# Fitting a nanobody to prefoldin subunit 4

A lysine on one of the helices of prefoldin subunit 4, from Pucciniales, reaches out of a site rich in aromatic and aliphatic side chains. The binder facing it is a nanobody (VHH), numbered here sequentially along its chain. All structures and binding effects described below are computed predictions, not measurements.

Target sequence: MRMLHSSAADEPEVEVNQADQANINRFSNLNVQYEELEAKLQAKKDELDYLSELETDLMMLDDDELVMYKLETSLVHMTPAKATELNERNQKKLSDTVDRLQADLEKCDEEMSQLKKLLYKKFGNTINLERNEPA

Starting nanobody: EVQLQESGGGLVQAGGSLRLSCAASGSLDNVFFEGWYRQAPGKQREVVAVIFTNGITLYVDSVKGRFTISRDNAKNTVYLQMNSLKPEDTAVYYCNVNFRSSGGRNEWGKGTLVTVSS

A model of the two together, with the target as the first chain:
Amino acid sequence: MRMLHSSAADEPEVEVNQADQANINRFSNLNVQYEELEAKLQAKKDELDYLSELETDLMMLDDDELVMYKLETSLVHMTPAKATELNERNQKKLSDTVDRLQADLEKCDEEMSQLKKLLYKKFGNTINLERNEPA
Amino acid sequence: EVQLQESGGGLVQAGGSLRLSCAASGSLDNVFFEGWYRQAPGKQREVVAVIFTNGITLYVDSVKGRFTISRDNAKNTVYLQMNSLKPEDTAVYYCNVNFRSSGGRNEWGKGTLVTVSS
């Protein structure tokens, strides 16, 4: 009868325990969260850029020309001066949202970094001894 | 800059098999692990399988014994062999590469749809 060891007498990290699984699961969830936050942040930055372009366009209109401006869910005719005022409020609100999303990304990144260090501590010694070199 | 392209998705009957491939273009220096995730309709994206550069693999319990993750270093390609497929395996499957650099640096593919009919 042939004895089958893990043959990993020099491989102490073969065992994957419940804590390792929990850490990779948590890291994986954060990974998805990070991507979602990053996409949302980019969308809000693009929207802020659009409002900045709109502010410039509004400044070029004659005072006696009405514009159609989105107010909540409705389009409302108003003067360029009134539209500019509302646009500035929207820019401020959107800028505050961008700042919050950036902070959320930083928190997510920090926790991911801590989990990565834990996983690397357990598995990284073996990985560090074997460079990824072409065969 | 790295880009990931999944392939191999499709429609399959329950009990059937599929093999997903994830080809990487660009440099894969300092990879920590590679993996497959999936997102079913109306659900959050979840990990399916992970492979570390030293060959250690991790699987979610629902796929253990049915799915196998593997890597071909020469082709910069990661595979997911999916056997004994069930309708609950229906999802968009995403390839992921996570790098050793600190923080959340990683790359995602665009996804490939797997539909398992009962």

The lysine is target K116, which initially hydrogen-bonds to the nanobody's N98 and to the backbone of CDR3. From CDR1, F32 lies against target K116, L119 and Y120, and F33 against I24 and F27. CDR2 covers target I24 and F123, while framework residues meet S28, V32 and E35. Mutations are always in the nanobody, and each design is compared with the parent, the best design so far.

## Design 1: R100Q

R100Q, in CDR3, is expected to leave affinity about the same. Glutamine rests against target Y120 as arginine did, although nanobody N98 loses its hydrogen bond to K116. The positive charge appears dispensable. The parent stays.

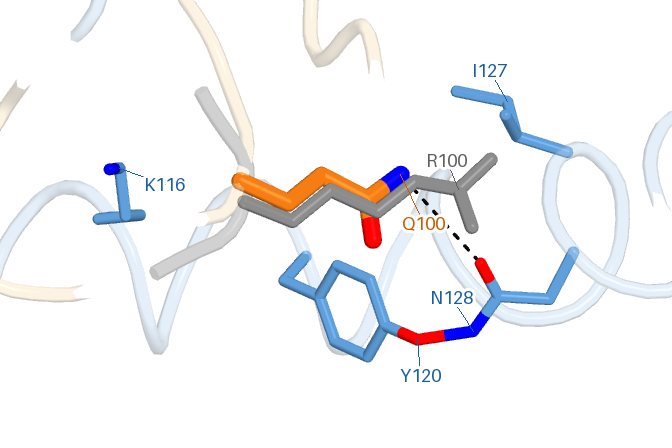
R100Q near target K116, Y120, I127 and N128, with the old side chain gray, the new one orange and target residues blue. These views use one predicted model apiece and draw its polar contacts as dashes; the text follows the consensus of the predictions, so the two can differ.

## Design 2: F33P/G104P

F33P/G104P is expected to reduce affinity and is dropped. In the parent, F33 contacts target I24 and F27, and the G104 backbone hydrogen-bonds to D109. The mutant has no reliably predicted binding mode. Proline restricts the backbone and lacks an amide hydrogen, which could disturb either loop.

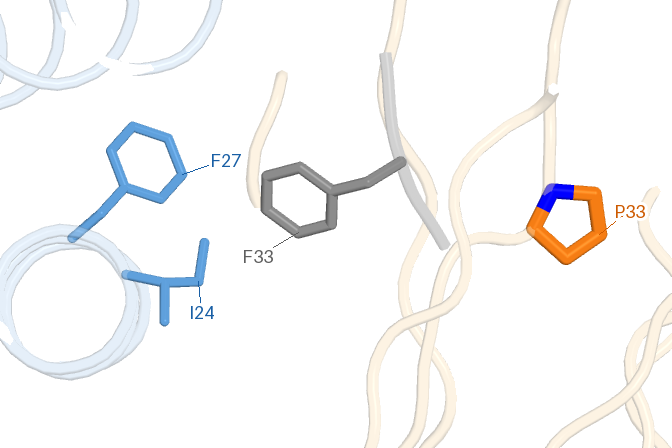
F33P, overlaid on the parent's pose, with target I24 and F27.

## Design 3: Y59T/N106Y

With Y59T/N106Y, affinity is expected to fall, so the parent is kept. Y59 in CDR2 only grazes target Q21, whereas N106 in CDR3 hydrogen-bonds to N31. The mutant cannot be placed with confidence. Tyrosine may be too bulky at 106, but its effect cannot be separated from that of Y59T.

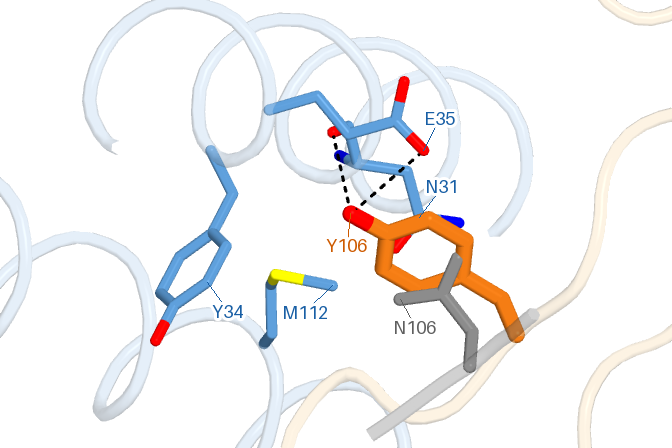
N106Y among target N31, Y34, E35 and M112.

## Design 4: F52Y/G103D

Lower affinity is expected for F52Y/G103D, which is set aside. F52 in CDR2 lies against target F123, and the G103 backbone bonds to S113 and K116. The mutant's position is uncertain. A hydroxyl may suit the nonpolar contact poorly, or the new aspartate may be repelled by target D109.

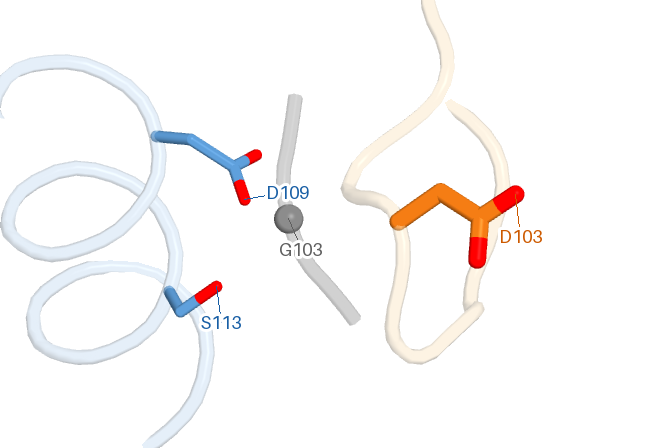
G103D, superimposed on the parent's pose, beside target D109 and S113.

## Design 5: S101L

S101L makes no appreciable difference to expected affinity and is not retained. The nanobody shifts, but leucine keeps serine's backbone hydrogen bond to target K116. A contact made through the main chain can plausibly survive a very different side chain.

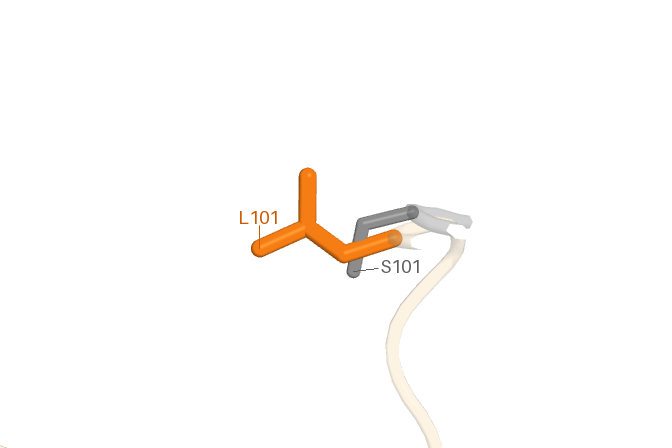
S101L, with no target residue close enough to be drawn.

## Design 6: F99W/R100F

F99W/R100F is expected to match the parent, which remains in place. W99 preserves the backbone bond to target K116, and F100 reaches I127 as well as Y120. Nanobody F32 meanwhile loses contact with Y120, so the larger aromatic surface may simply trade one contact for another.

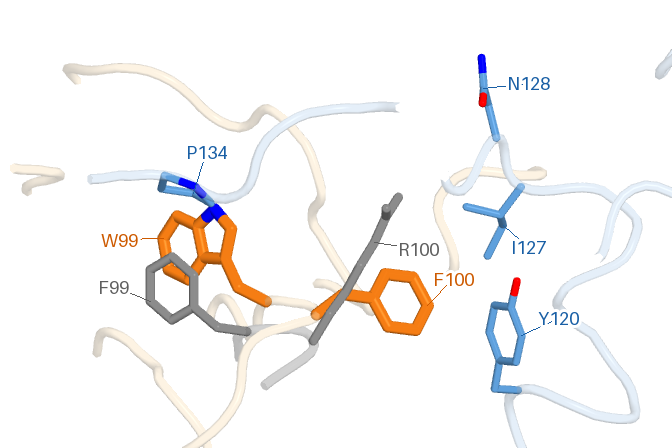
F99W/R100F near target Y120, I127, N128 and P134.

## Design 7: F32L/N98L

Affinity is expected to decline with F32L/N98L, and neither mutation is kept. The parent's F32 spans target K116, L119 and Y120, while N98 touches F27 and hydrogen-bonds to K116. No dependable arrangement emerges for the mutant. Leucine offers neither a broad ring nor a polar amide, and either loss could matter.

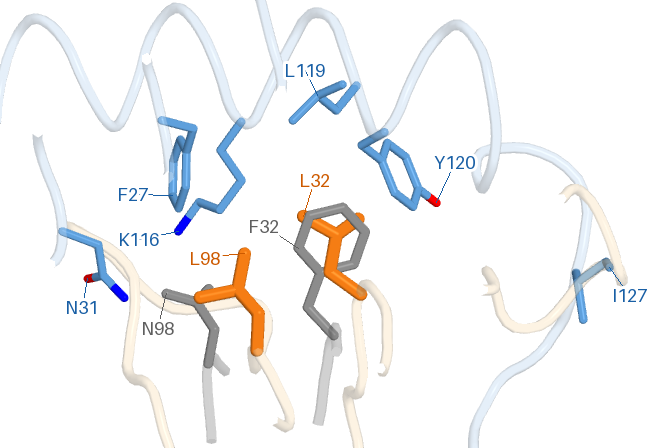
F32L/N98L with target F27, N31, K116, L119, Y120 and I127.

## Design 8: R100K

For R100K, expected affinity is essentially unchanged, as is the parent. Lysine takes over arginine's contact with target Y120, despite a shift in the pose. Both have a long hydrocarbon stem that can lie against a ring.

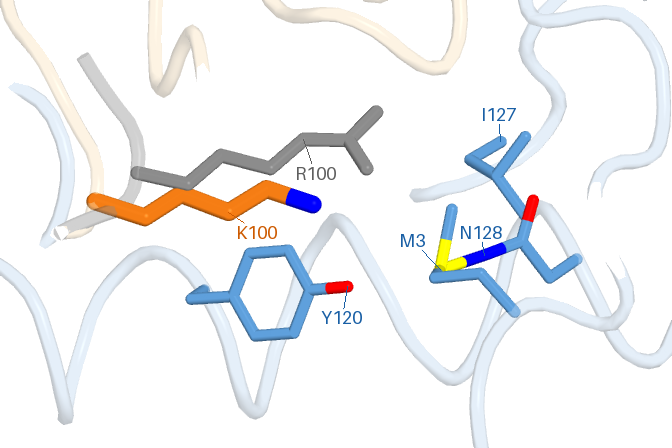
R100K with target M3, Y120, I127 and N128.

## Design 9: R100I/S102G

R100I/S102G is expected to enhance affinity and becomes the parent. I100 gives up the contact with target Y120 and only brushes K116 and I127. S102 was marginal to the interface, but G102 forms a backbone hydrogen bond to K116 as S101 loses its own. Nanobody F52 also replaces F33 against target I24. Glycine's flexibility may help the loop settle, though neither mutation is tested alone.

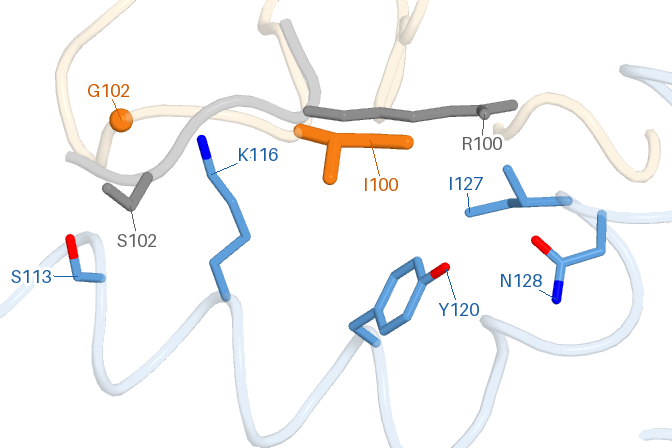
R100I/S102G beside target S113, K116, Y120, I127 and N128.

## Design 10: L58F

Enhanced affinity is also expected from L58F, in CDR2, and it is carried forward. Leucine touches target V16, Q21 and I24. Phenylalanine keeps the latter two, and nanobody I100 gains contact with N132. This single mutation suggests that a flat ring fits the helix surface at Q21 and I24 better than a branched chain.

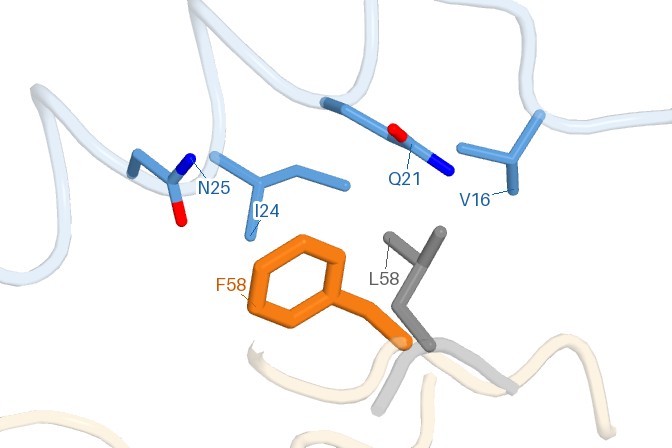
L58F with target V16, Q21, I24 and N25.

## Design 11: F33V/I100Q

F33V/I100Q is expected to enhance affinity, making it the new parent. Valine maintains the contact with target F27, so a ring seems unnecessary at 33. Position 100 leaves the target's N132, E133 and P134 to sit loosely near K116 and Y120. The pose shifts, and framework Y37 loses its hydrogen bond to S28. These contacts do not readily explain the gain.

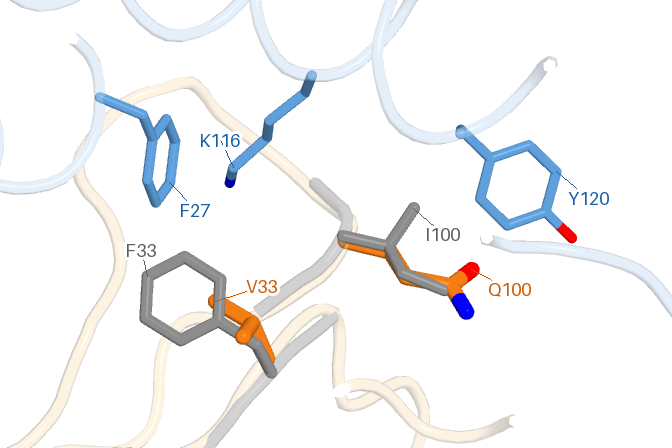
F33V/I100Q with target F27, K116 and Y120, the old nanobody laid onto the new pose.

## Design 12: Q100W

Q100W should leave predicted affinity about level, so glutamine stays. Tryptophan makes fuller contact with target K116 and Y120, but the pose moves and nanobody F32 loses Y120. As in design 6, a ring at 100 appears to compete with F32 for this tyrosine.

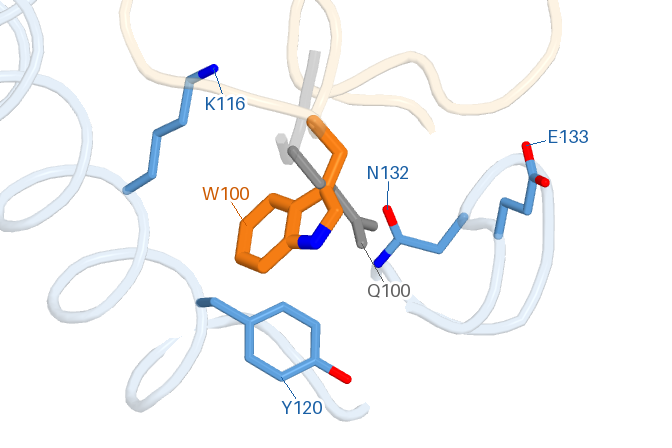
Q100W near target K116, Y120, N132 and E133.

## Design 13: F32N/G55D

F32N/G55D is expected to reduce affinity sharply and is discarded. F32 contacts target F27, K116, L119 and Y120 in the parent, whereas G55 in CDR2 is scarcely in reach of P12. The mutant has no well-defined pose. Losing the ring from a largely nonpolar patch is the likelier cause, although G55D could also strain its loop.

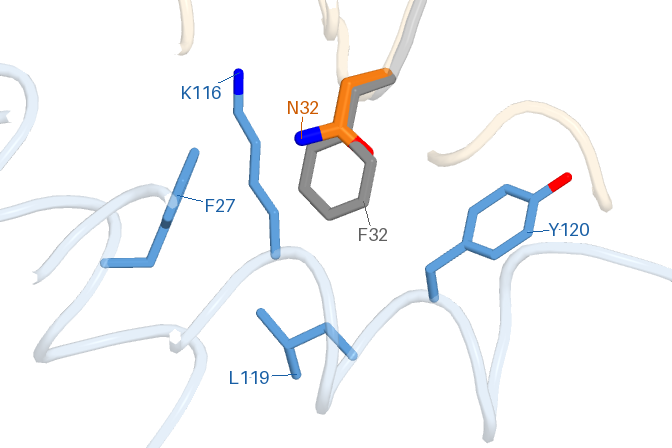
F32N, overlaid on the parent's pose, among target F27, K116, L119 and Y120.

## Design 14: N54S/F58Y

Little change in affinity is expected from N54S/F58Y, and the parent stands. S54 keeps the hydrogen bond to the backbone of target F123 but loses asparagine's packing against F123 and T126. Y58 retains Q21 and I24 while giving up V16, D20 and F123. Those retained contacts may be the ones that count.

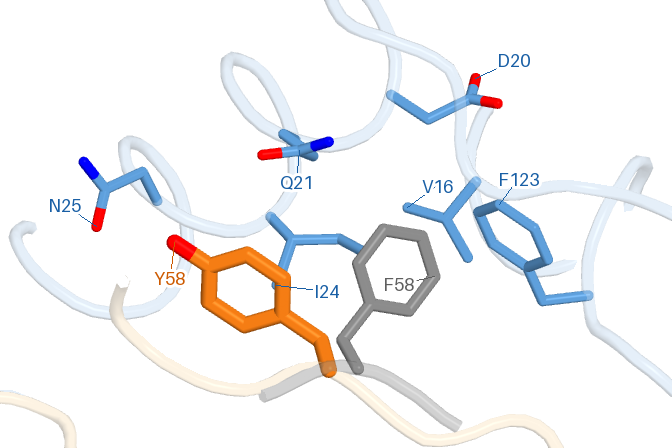
F58Y with target V16, D20, Q21, I24, N25 and F123.

## Design 15: G103S/N106G

G103S/N106G is expected to enhance affinity and is adopted. S103 keeps glycine's backbone bond to target K116, but not those to D109 and S113. G106 forfeits the hydrogen bond to N31, and nanobody G102 loses its bond to K116. In the shifted pose, however, Q100 lies against and hydrogen-bonds to target Y120, and N54 now bonds to F123 backbone to backbone. The benefit may come from reseating the loops, and cannot be assigned to either mutation.

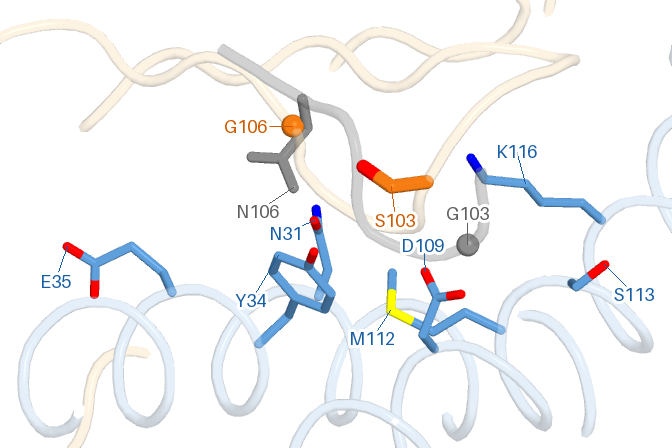
G103S/N106G with target N31, Y34, E35, D109, M112, S113 and K116.

## Design 16: I56K

A large reduction in affinity is expected for I56K, which is rejected. I56 in CDR2 nestles against target V14 and F123, and with lysine there the complex is no longer confidently predicted. The likely problem is a charge in a nonpolar contact, perhaps aggravated by nearby target K122.

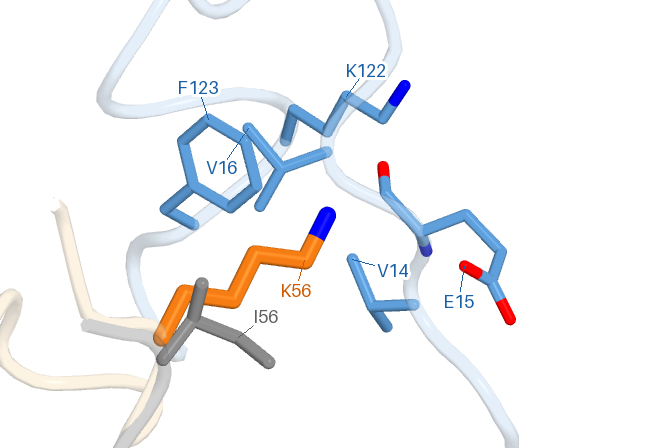
I56K, superimposed on the parent's pose, with target V14, E15, V16, K122 and F123.

## What the target asks of a binder

Design 15 is the best overall, with a confidently modelled interface and far better expected affinity than the starting nanobody. It carries F33V/L58F/R100Q/S102G/G103S/N106G.

Final nanobody: EVQLQESGGGLVQAGGSLRLSCAASGSLDNVFVEGWYRQAPGKQREVVAVIFTNGITFYVDSVKGRFTISRDNAKNTVYLQMNSLKPEDTAVYYCNVNFQSGSGRGEWGKGTLVTVSS

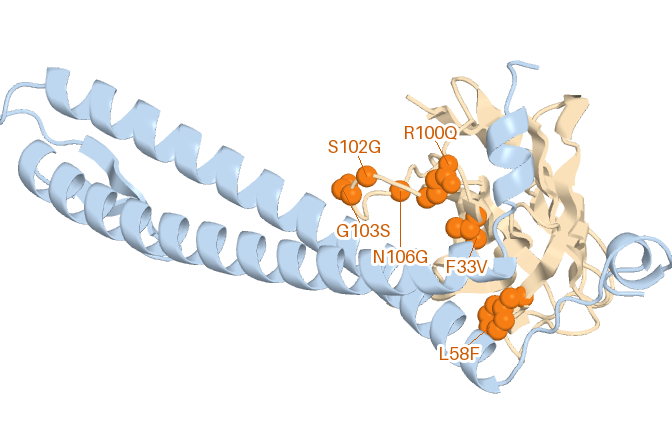
The final complex, with the target pale blue, the nanobody pale orange and side chains that differ from the start as orange spheres.

The predictions favor nonpolar cover for the target's I24, F27, Y120 and F123. On the nanobody, that means an aromatic at 58, a hydrophobic residue at 56, and keeping F32 and F52, although those two were changed only in double mutants. Valine suffices at 33.

They also favor a CDR3 that meets target K116 through N98 and the backbone at 99 and 103, with small residues from 102 to 104 and at 106. Position 100 tolerates varied side chains, and its final glutamine hydrogen-bonds to Y120. Along the other helix of the final model, nanobody Y37, N96 and N98 bond to target N31, W108 covers V32, and R105 forms a salt bridge with E38.

The clearest thing to avoid is lysine at 56. Paired mutations also caution against removing the ring at 32, prolines at 33 and 104, aspartate at 103 and tyrosine at 106. Extra bulk from 99 to 101 brings no predicted gain.